The target is an SMI1-KNR4 cell-wall protein from Lentzea, and the binder is a nanobody.

Target sequence: MDLVDTWRALLGDVGKPAPQVDWAAVEAELGTALPADYRVLAENYPGLDIGQFLSVFHPVSSGPDEFSLREFAEQTLGNLRKLREDVPGLIPHPLHPEPGGVLPWGVTDNNDFLCWLRKGEPDEWPVVVTSVHEWWVHEGNMQSFLVGVLKREIVCPLFPDDFPDEDVVVESV

Starting nanobody: QVQLVESGGGLVQPGRSLRLSCAASGYYLSFIKLAWYRQAPGKQRELVASIGRRGRTDYADSVKGRFTISRDNGKNTVYLQMNSLKPEDTAVYYCNVDDTDYWGQGTQVTVSS

The predicted pose of the binder on its target:
Amino acid sequence: MDLVDTWRALLGDVGKPAPQVDWAAVEAELGTALPADYRVLAENYPGLDIGQFLSVFHPVSSGPDEFSLREFAEQTLGNLRKLREDVPGLIPHPLHPEPGGVLPWGVTDNNDFLCWLRKGEPDEWPVVVTSVHEWWVHEGNMQSFLVGVLKREIVCPLFPDDFPDEDVVVESV
Amino acid sequence: QVQLVESGGGLVQPGRSLRLSCAASGYYLSFIKLAWYRQAPGKQRELVASIGRRGRTDYADSVKGRFTISRDNGKNTVYLQMNSLKPEDTAVYYCNVDDTDYWGQGTQVTVSS
């Protein structure tokens, strides 16, 4: 299955079109190219809320009260930098835009942050999940992470045992 | 340094209202589940109310219908509106980023005739 077919099989129809994305502008503002699996997701889906638990940010916010990927990443990285300053050794990875730094793209209702770990080429970036006191690395890309979690083929130790339920609902933001 | 500062407590008569505020500095609250806790003398600290990133709220049964949690991400602040106060609401009230070790000094609420 190609990238788009995999996303559609996993996520279904959320009843709202994806906003248009100016990728050159998005990547310039973030200071990095982004993985193909995320770009295909963002071209086909708006921001997502999965199981009323896991939010995936889109490059284009759905409104003034919603955050874009850039806004979410900047604020989350700002918080992580402050925590790193306050508690030496708490953050075991560099923080974007530092080389090899984590770049946040999602959050859970339990304050877990989902990030790319920018090691290697964008399409090879693994996913990092963190509650800040705990850090876990999925050795695969964002699509493989979400497929694995939502099909219960991988277990993220930071997530509660009841996520996802068998009839997980995917909604637009 | 991350700081959470609670304010708005005081001494009030039963049936009156108070509004508590918690402002954060050095930390953005916008994406964070936030909570109010309280601790009465000789009691364990208990969850009073929580509010999620998207505004979903949850309340302890003892305060449901009387207390309202809200957030203002522009002011980096969480609020607790406390109506119809009762003597059993007497406690020190703390805000917290849910599941973190960051706690402020708290604000005392005393409900007494």

The site spans helices, strands and loops of the target. It includes an aromatic patch (Phe57, Phe67, Phe72), a helical stretch from Gln75 to Asp86, and polar residues around Asn111. Numbering is sequential along each chain, without an antibody scheme. All structures and outcomes here are computed, and none has been tested experimentally.

## Step 1: G26D/Y27N/F31Y

How do three more polar residues fare in CDR1?

Prediction: Computed binding goes down sharply, so the start remains the running best. Binder Tyr27 originally lies against target Asn79 and Leu83, and binder Phe31 against the aromatic patch. Added polarity may suit neither spot, but the model cannot place the variant reliably, and no single mutation can be blamed.

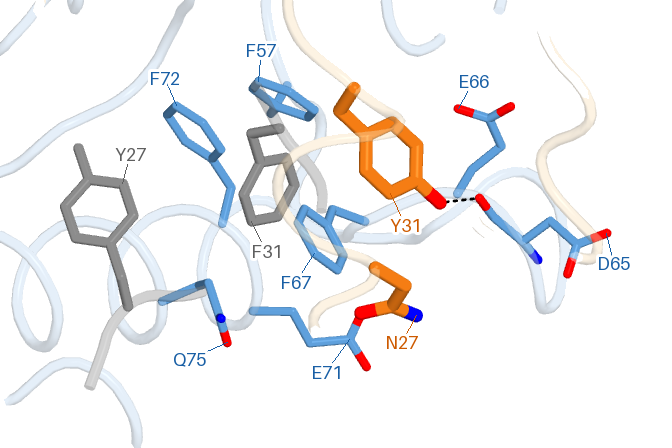
F31Y and Y27N, with old side chains gray, new ones orange, and target residues including Phe57, Phe67 and Phe72 blue. Dashes in these pictures mark polar contacts in a single prediction; the discussion ignores those that don't recur across predictions.

## Step 2: F31W

Does the aromatic patch take a larger ring?

Prediction: F31W is much less likely to bind, by the model, and is dropped. Phenylalanine touches all three target rings and Gln75, whereas tryptophan yields no dependable placement, perhaps because of its bulk.

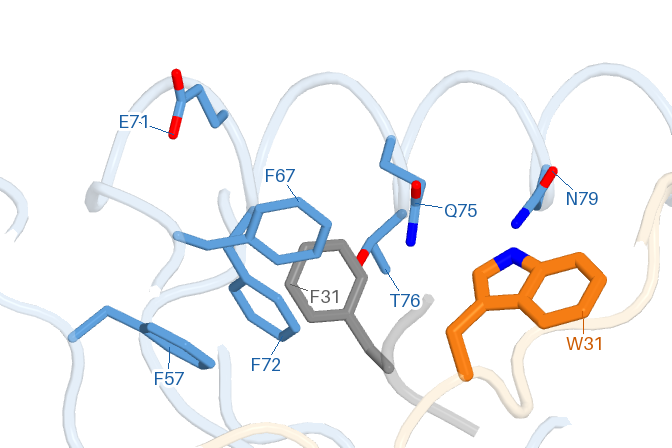
F31W beside target Phe57, Phe67, Phe72 and Gln75.

## Step 3: D99N

What happens when a CDR3 acid becomes an amide?

Prediction: Computed binding goes up, and D99N joins the running best. The aspartate has no steady partner. Asparagine hydrogen-bonds to the backbone of target Asn111 and Ser131, while its own backbone bonds to target His133. The amide's ability to donate hydrogen bonds may explain the gain.

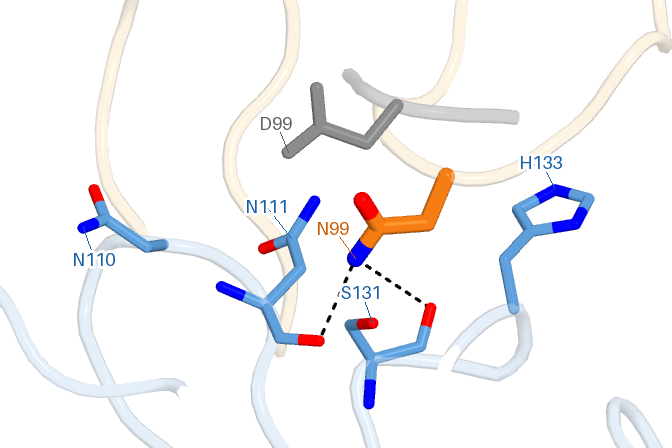
D99N near target Asn111, Ser131 and His133, with the old binder laid onto the new pose.

## Step 4: G26Y/Y28F/Y102R

What comes of changing three residues along the target helix?

Prediction: The combination is predicted to be very harmful and is discarded. In the running best, binder Tyr102 rests on target Leu83 and hydrogen-bonds to target Asp86, while binder Tyr28 meets target Gln75 and Asn79. The variant has no trustworthy pose, leaving the cause unresolved.

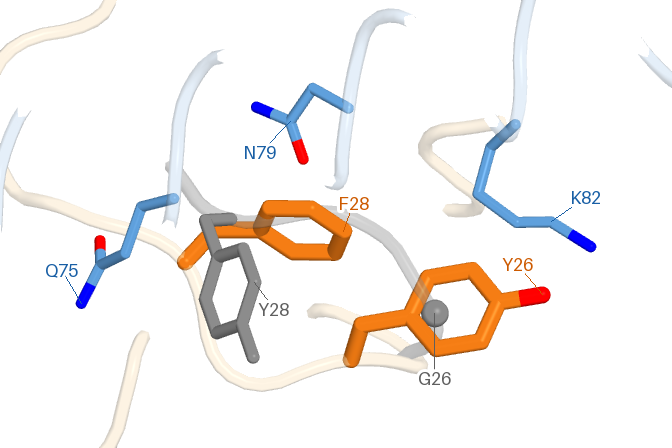
Y28F and G26Y laid onto the earlier pose, beside target Gln75, Asn79 and Lys82.

## Step 5: D98E

Does a longer acid matter here?

Prediction: D98E is predicted to be harmless but no real gain, and is not kept. Aspartate grazes target Asn111; glutamate bonds to it through its backbone. Binder Asn99 shifts a hydrogen bond from target Asn111 to Asn110, suggesting mostly rearrangement.

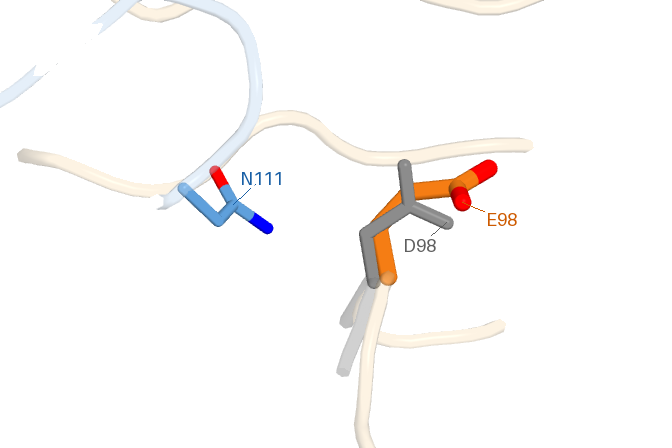
D98E beside target Asn111.

## Step 6: Y28D

Can an acid replace this tyrosine?

Prediction: Computed binding goes down, so Tyr28 stays in the binder. Aspartate retains contact with target Gln75 and the backbone hydrogen bond to target Asn79, but stops packing against the latter. Either that loss or the new charge could be responsible.

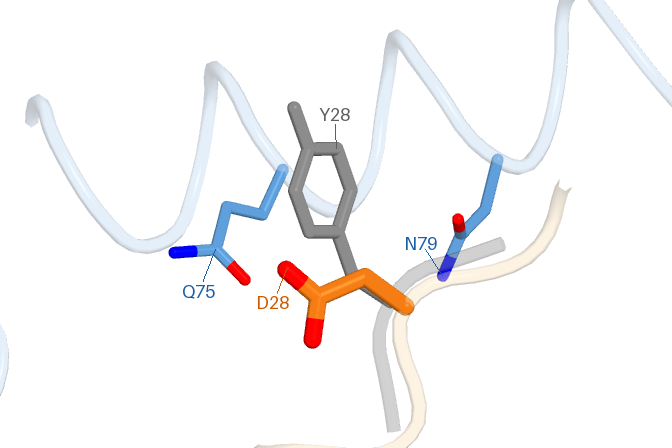
Y28D beside target Gln75 and Asn79.

## Step 7: K33R/N99T

How do arginine and threonine suit the site's polar region?

Prediction: The pair is predicted to be helpful, and both are kept. Binder Arg33 preserves lysine's backbone bond to target Asn111 and adds a salt bridge and hydrogen bond with target Asp109, as its forked, positive tip allows. Binder Thr99 trades asparagine's hydrogen bonds for packing against target Ser131. Their contributions cannot be separated.

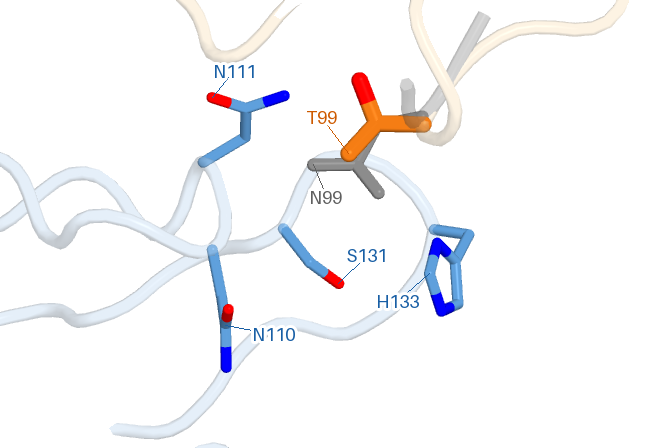
N99T among target Asn110, Asn111, Ser131 and His133.

## Step 8: S30T

What does one added methyl group do?

Prediction: S30T makes binding more likely, by the model, and carries forward. Both residues touch target Phe67, but threonine also restores a hydrogen bond to target Gln75 seen in the starting design. Its branching may help orient the hydroxyl.

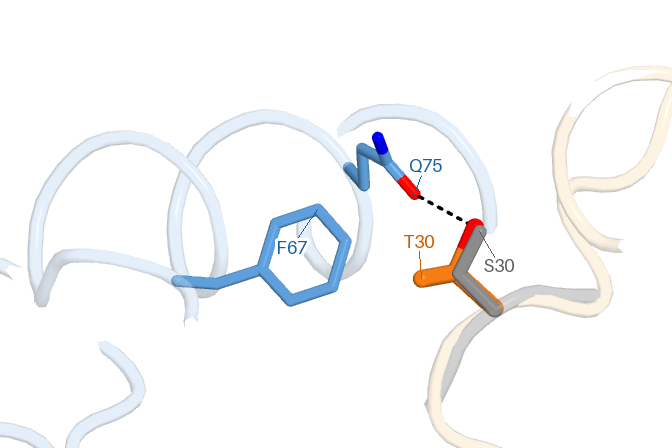
S30T beside target Phe67 and Gln75.

## Step 9: F31L

Can leucine stand in for the ring?

Prediction: F31L lowers computed binding and is set aside. Leucine still reaches target Phe67, Phe72 and Gln75 but misses Phe57, and binder Thr30 loses its contact with target Phe67. The smaller side chain probably fills the patch less completely.

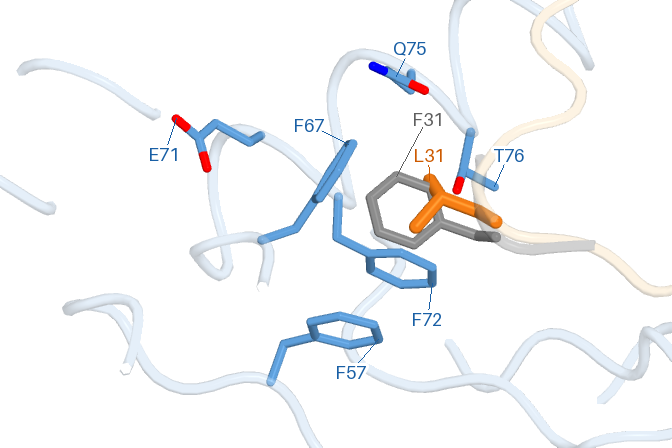
F31L among target Phe57, Phe67, Phe72 and Gln75.

## Step 10: Y28S/I32V/D98V

What follows from introducing a serine and two valines?

Prediction: Computed binding goes up, and all three enter the running best. Binder Ser28 replaces tyrosine's packing with a hydrogen bond to target Gln75, while binder Thr30 loses its own. Binder Val32 still touches target Asn111, which binder Val98 now bonds through its backbone. Binder Val2 also gains contact with target Lys82. No one mutation can take the credit.

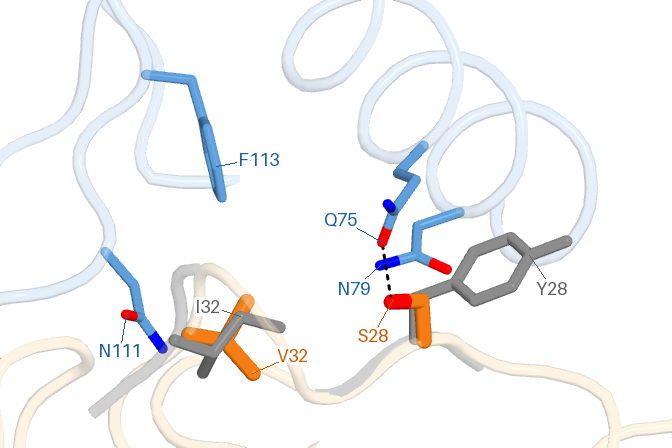
Y28S and I32V with target Gln75, Asn79, Asn111 and Phe113.

## Step 11: S28P/G52T/T99N

What if each CDR takes one mutation?

Prediction: Binding becomes far less likely, by the model, and none is kept. Binder Pro28 cannot make serine's hydrogen bond to target Gln75, and binder position 99 switches from target Ser131 to Asn110. Binder Thr52 presses against target Asp109, which loses its salt bridge to binder Arg33. Crowding there is one possible cause.

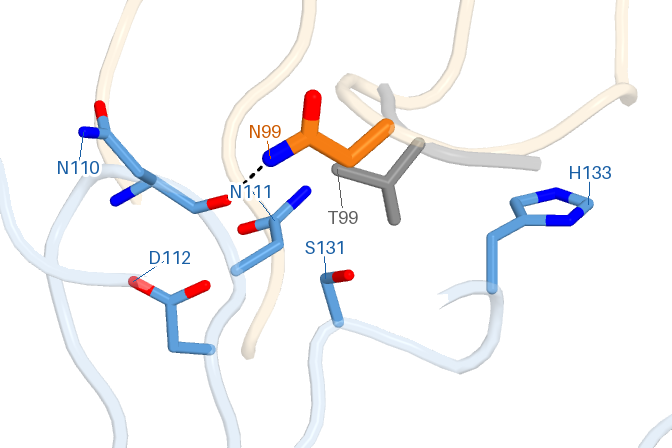
T99N near target Asn110, Asn111, Ser131 and His133.

## Step 12: F31W

How does tryptophan fare now that its neighbours differ?

Prediction: F31W is predicted to be harmful and is again dropped. This time it finds a pose against target Phe57, Glu66 and Phe67, but gives up Glu71, Phe72 and Gln75. The larger ring seems unable to sit where phenylalanine does.

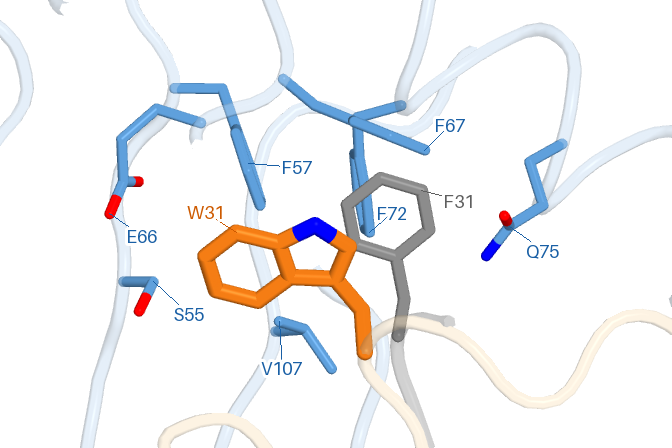
F31W with target Phe57, Glu66, Phe67 and Phe72.

## Step 13: Y27D

How does an acid do at binder position 27?

Prediction: Computed binding goes down steeply, and Y27D is rejected. Tyrosine covers target Asn79 and Leu83, whereas the variant cannot be placed with confidence. A short, charged side chain is probably a poor partner for leucine.

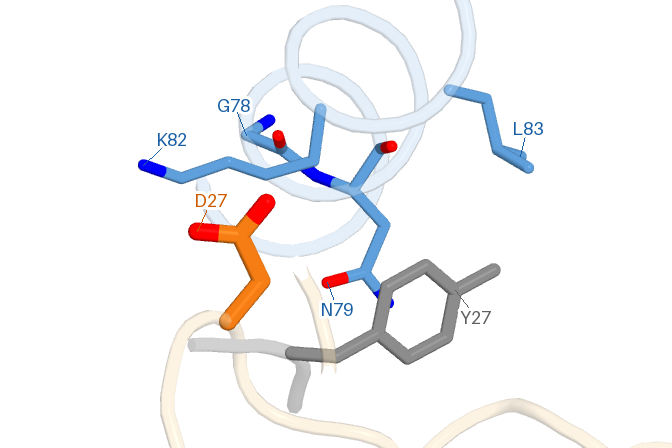
Y27D laid onto the earlier pose, near target Asn79, Lys82 and Leu83.

## Step 14: T99A

What does trimming threonine to alanine do?

Prediction: T99A is less likely to bind, by the model, so threonine stays. Threonine nestles against target Ser131 and hydrogen-bonds to its backbone, while alanine only brushes the area. Binder Thr100 and Tyr102 also lose helix contacts, suggesting that this position steadies CDR3.

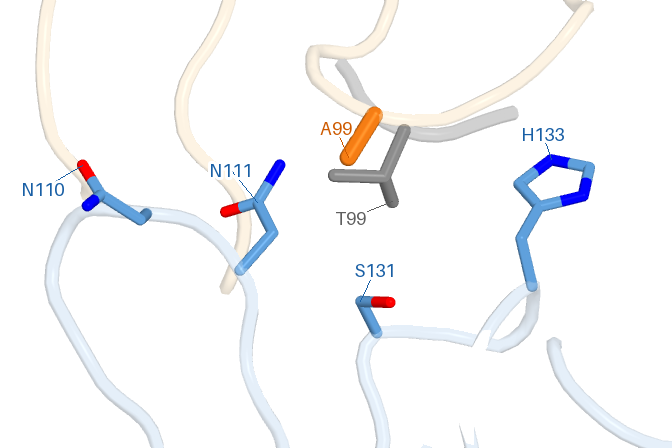
T99A near target Asn110, Ser131 and His133.

## Step 15: R54M

What happens when CDR2 gives up a positive charge?

Prediction: Computed binding is about level with R54M, and the running best stands. Arginine's salt bridge to target Glu66 disappears, and methionine merely skims target Val173. The bridge may add little, as is common when water competes for the charges.

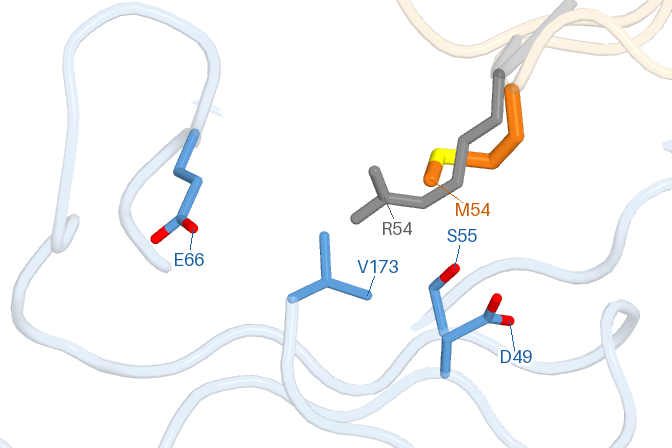
R54M with target Asp49, Ser55, Glu66 and Val173.

## Step 16: G26E/Y27I/S28I

How does the helix receive a glutamate and two isoleucines?

Prediction: The set is predicted to be harmful and is not adopted. Binder Glu26 brings a like charge near target Asp86, binder Ile27 lacks tyrosine's contact with target Leu83, and binder Ile28 lacks serine's bond to target Gln75. Any of these could contribute.

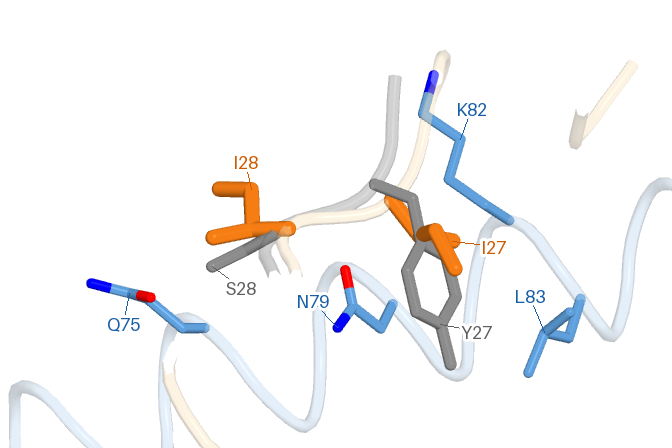
Y27I and S28I along target Gln75, Asn79, Lys82 and Leu83.

## The final design

The overall best comes from step 10 and carries Y28S/S30T/I32V/K33R/D98V/D99T. Its computed binding is far above the start's, and its interface is confidently modelled.

Final nanobody: QVQLVESGGGLVQPGRSLRLSCAASGYSLTFVRLAWYRQAPGKQRELVASIGRRGRTDYADSVKGRFTISRDNGKNTVYLQMNSLKPEDTAVYYCNVVTTDYWGQGTQVTVSS

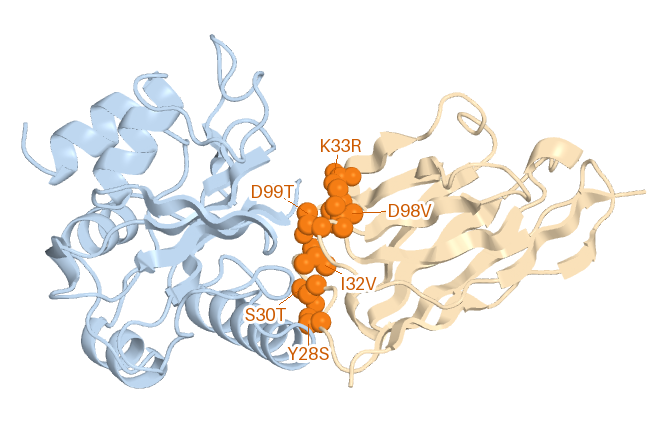
The final complex, with the target pale blue, the binder pale orange, and side chains that differ from the start as orange spheres.

## What this target wants

The predictions favor two aromatic anchors in CDR1. Binder Phe31 suits the aromatic patch better than leucine or tryptophan, and binder Tyr27 covers target Asn79 and Leu83. Binder Tyr102 meets the same helix, though it is never mutated alone.

Around the anchors, they favor small, neutral, polar side chains: threonine at binder position 30, and a hydrogen-bond donor such as threonine at 99, facing target Ser131. Binder Ser28, facing target Gln75, and binder Arg33, paired with target Asp109, are supported only in combination with other mutations. Binder positions 54 and 98 appear more tolerant.

The predictions argue against aspartate at binder positions 27, 28 and 99, against alanine at 99, and against resizing the phenylalanine at 31.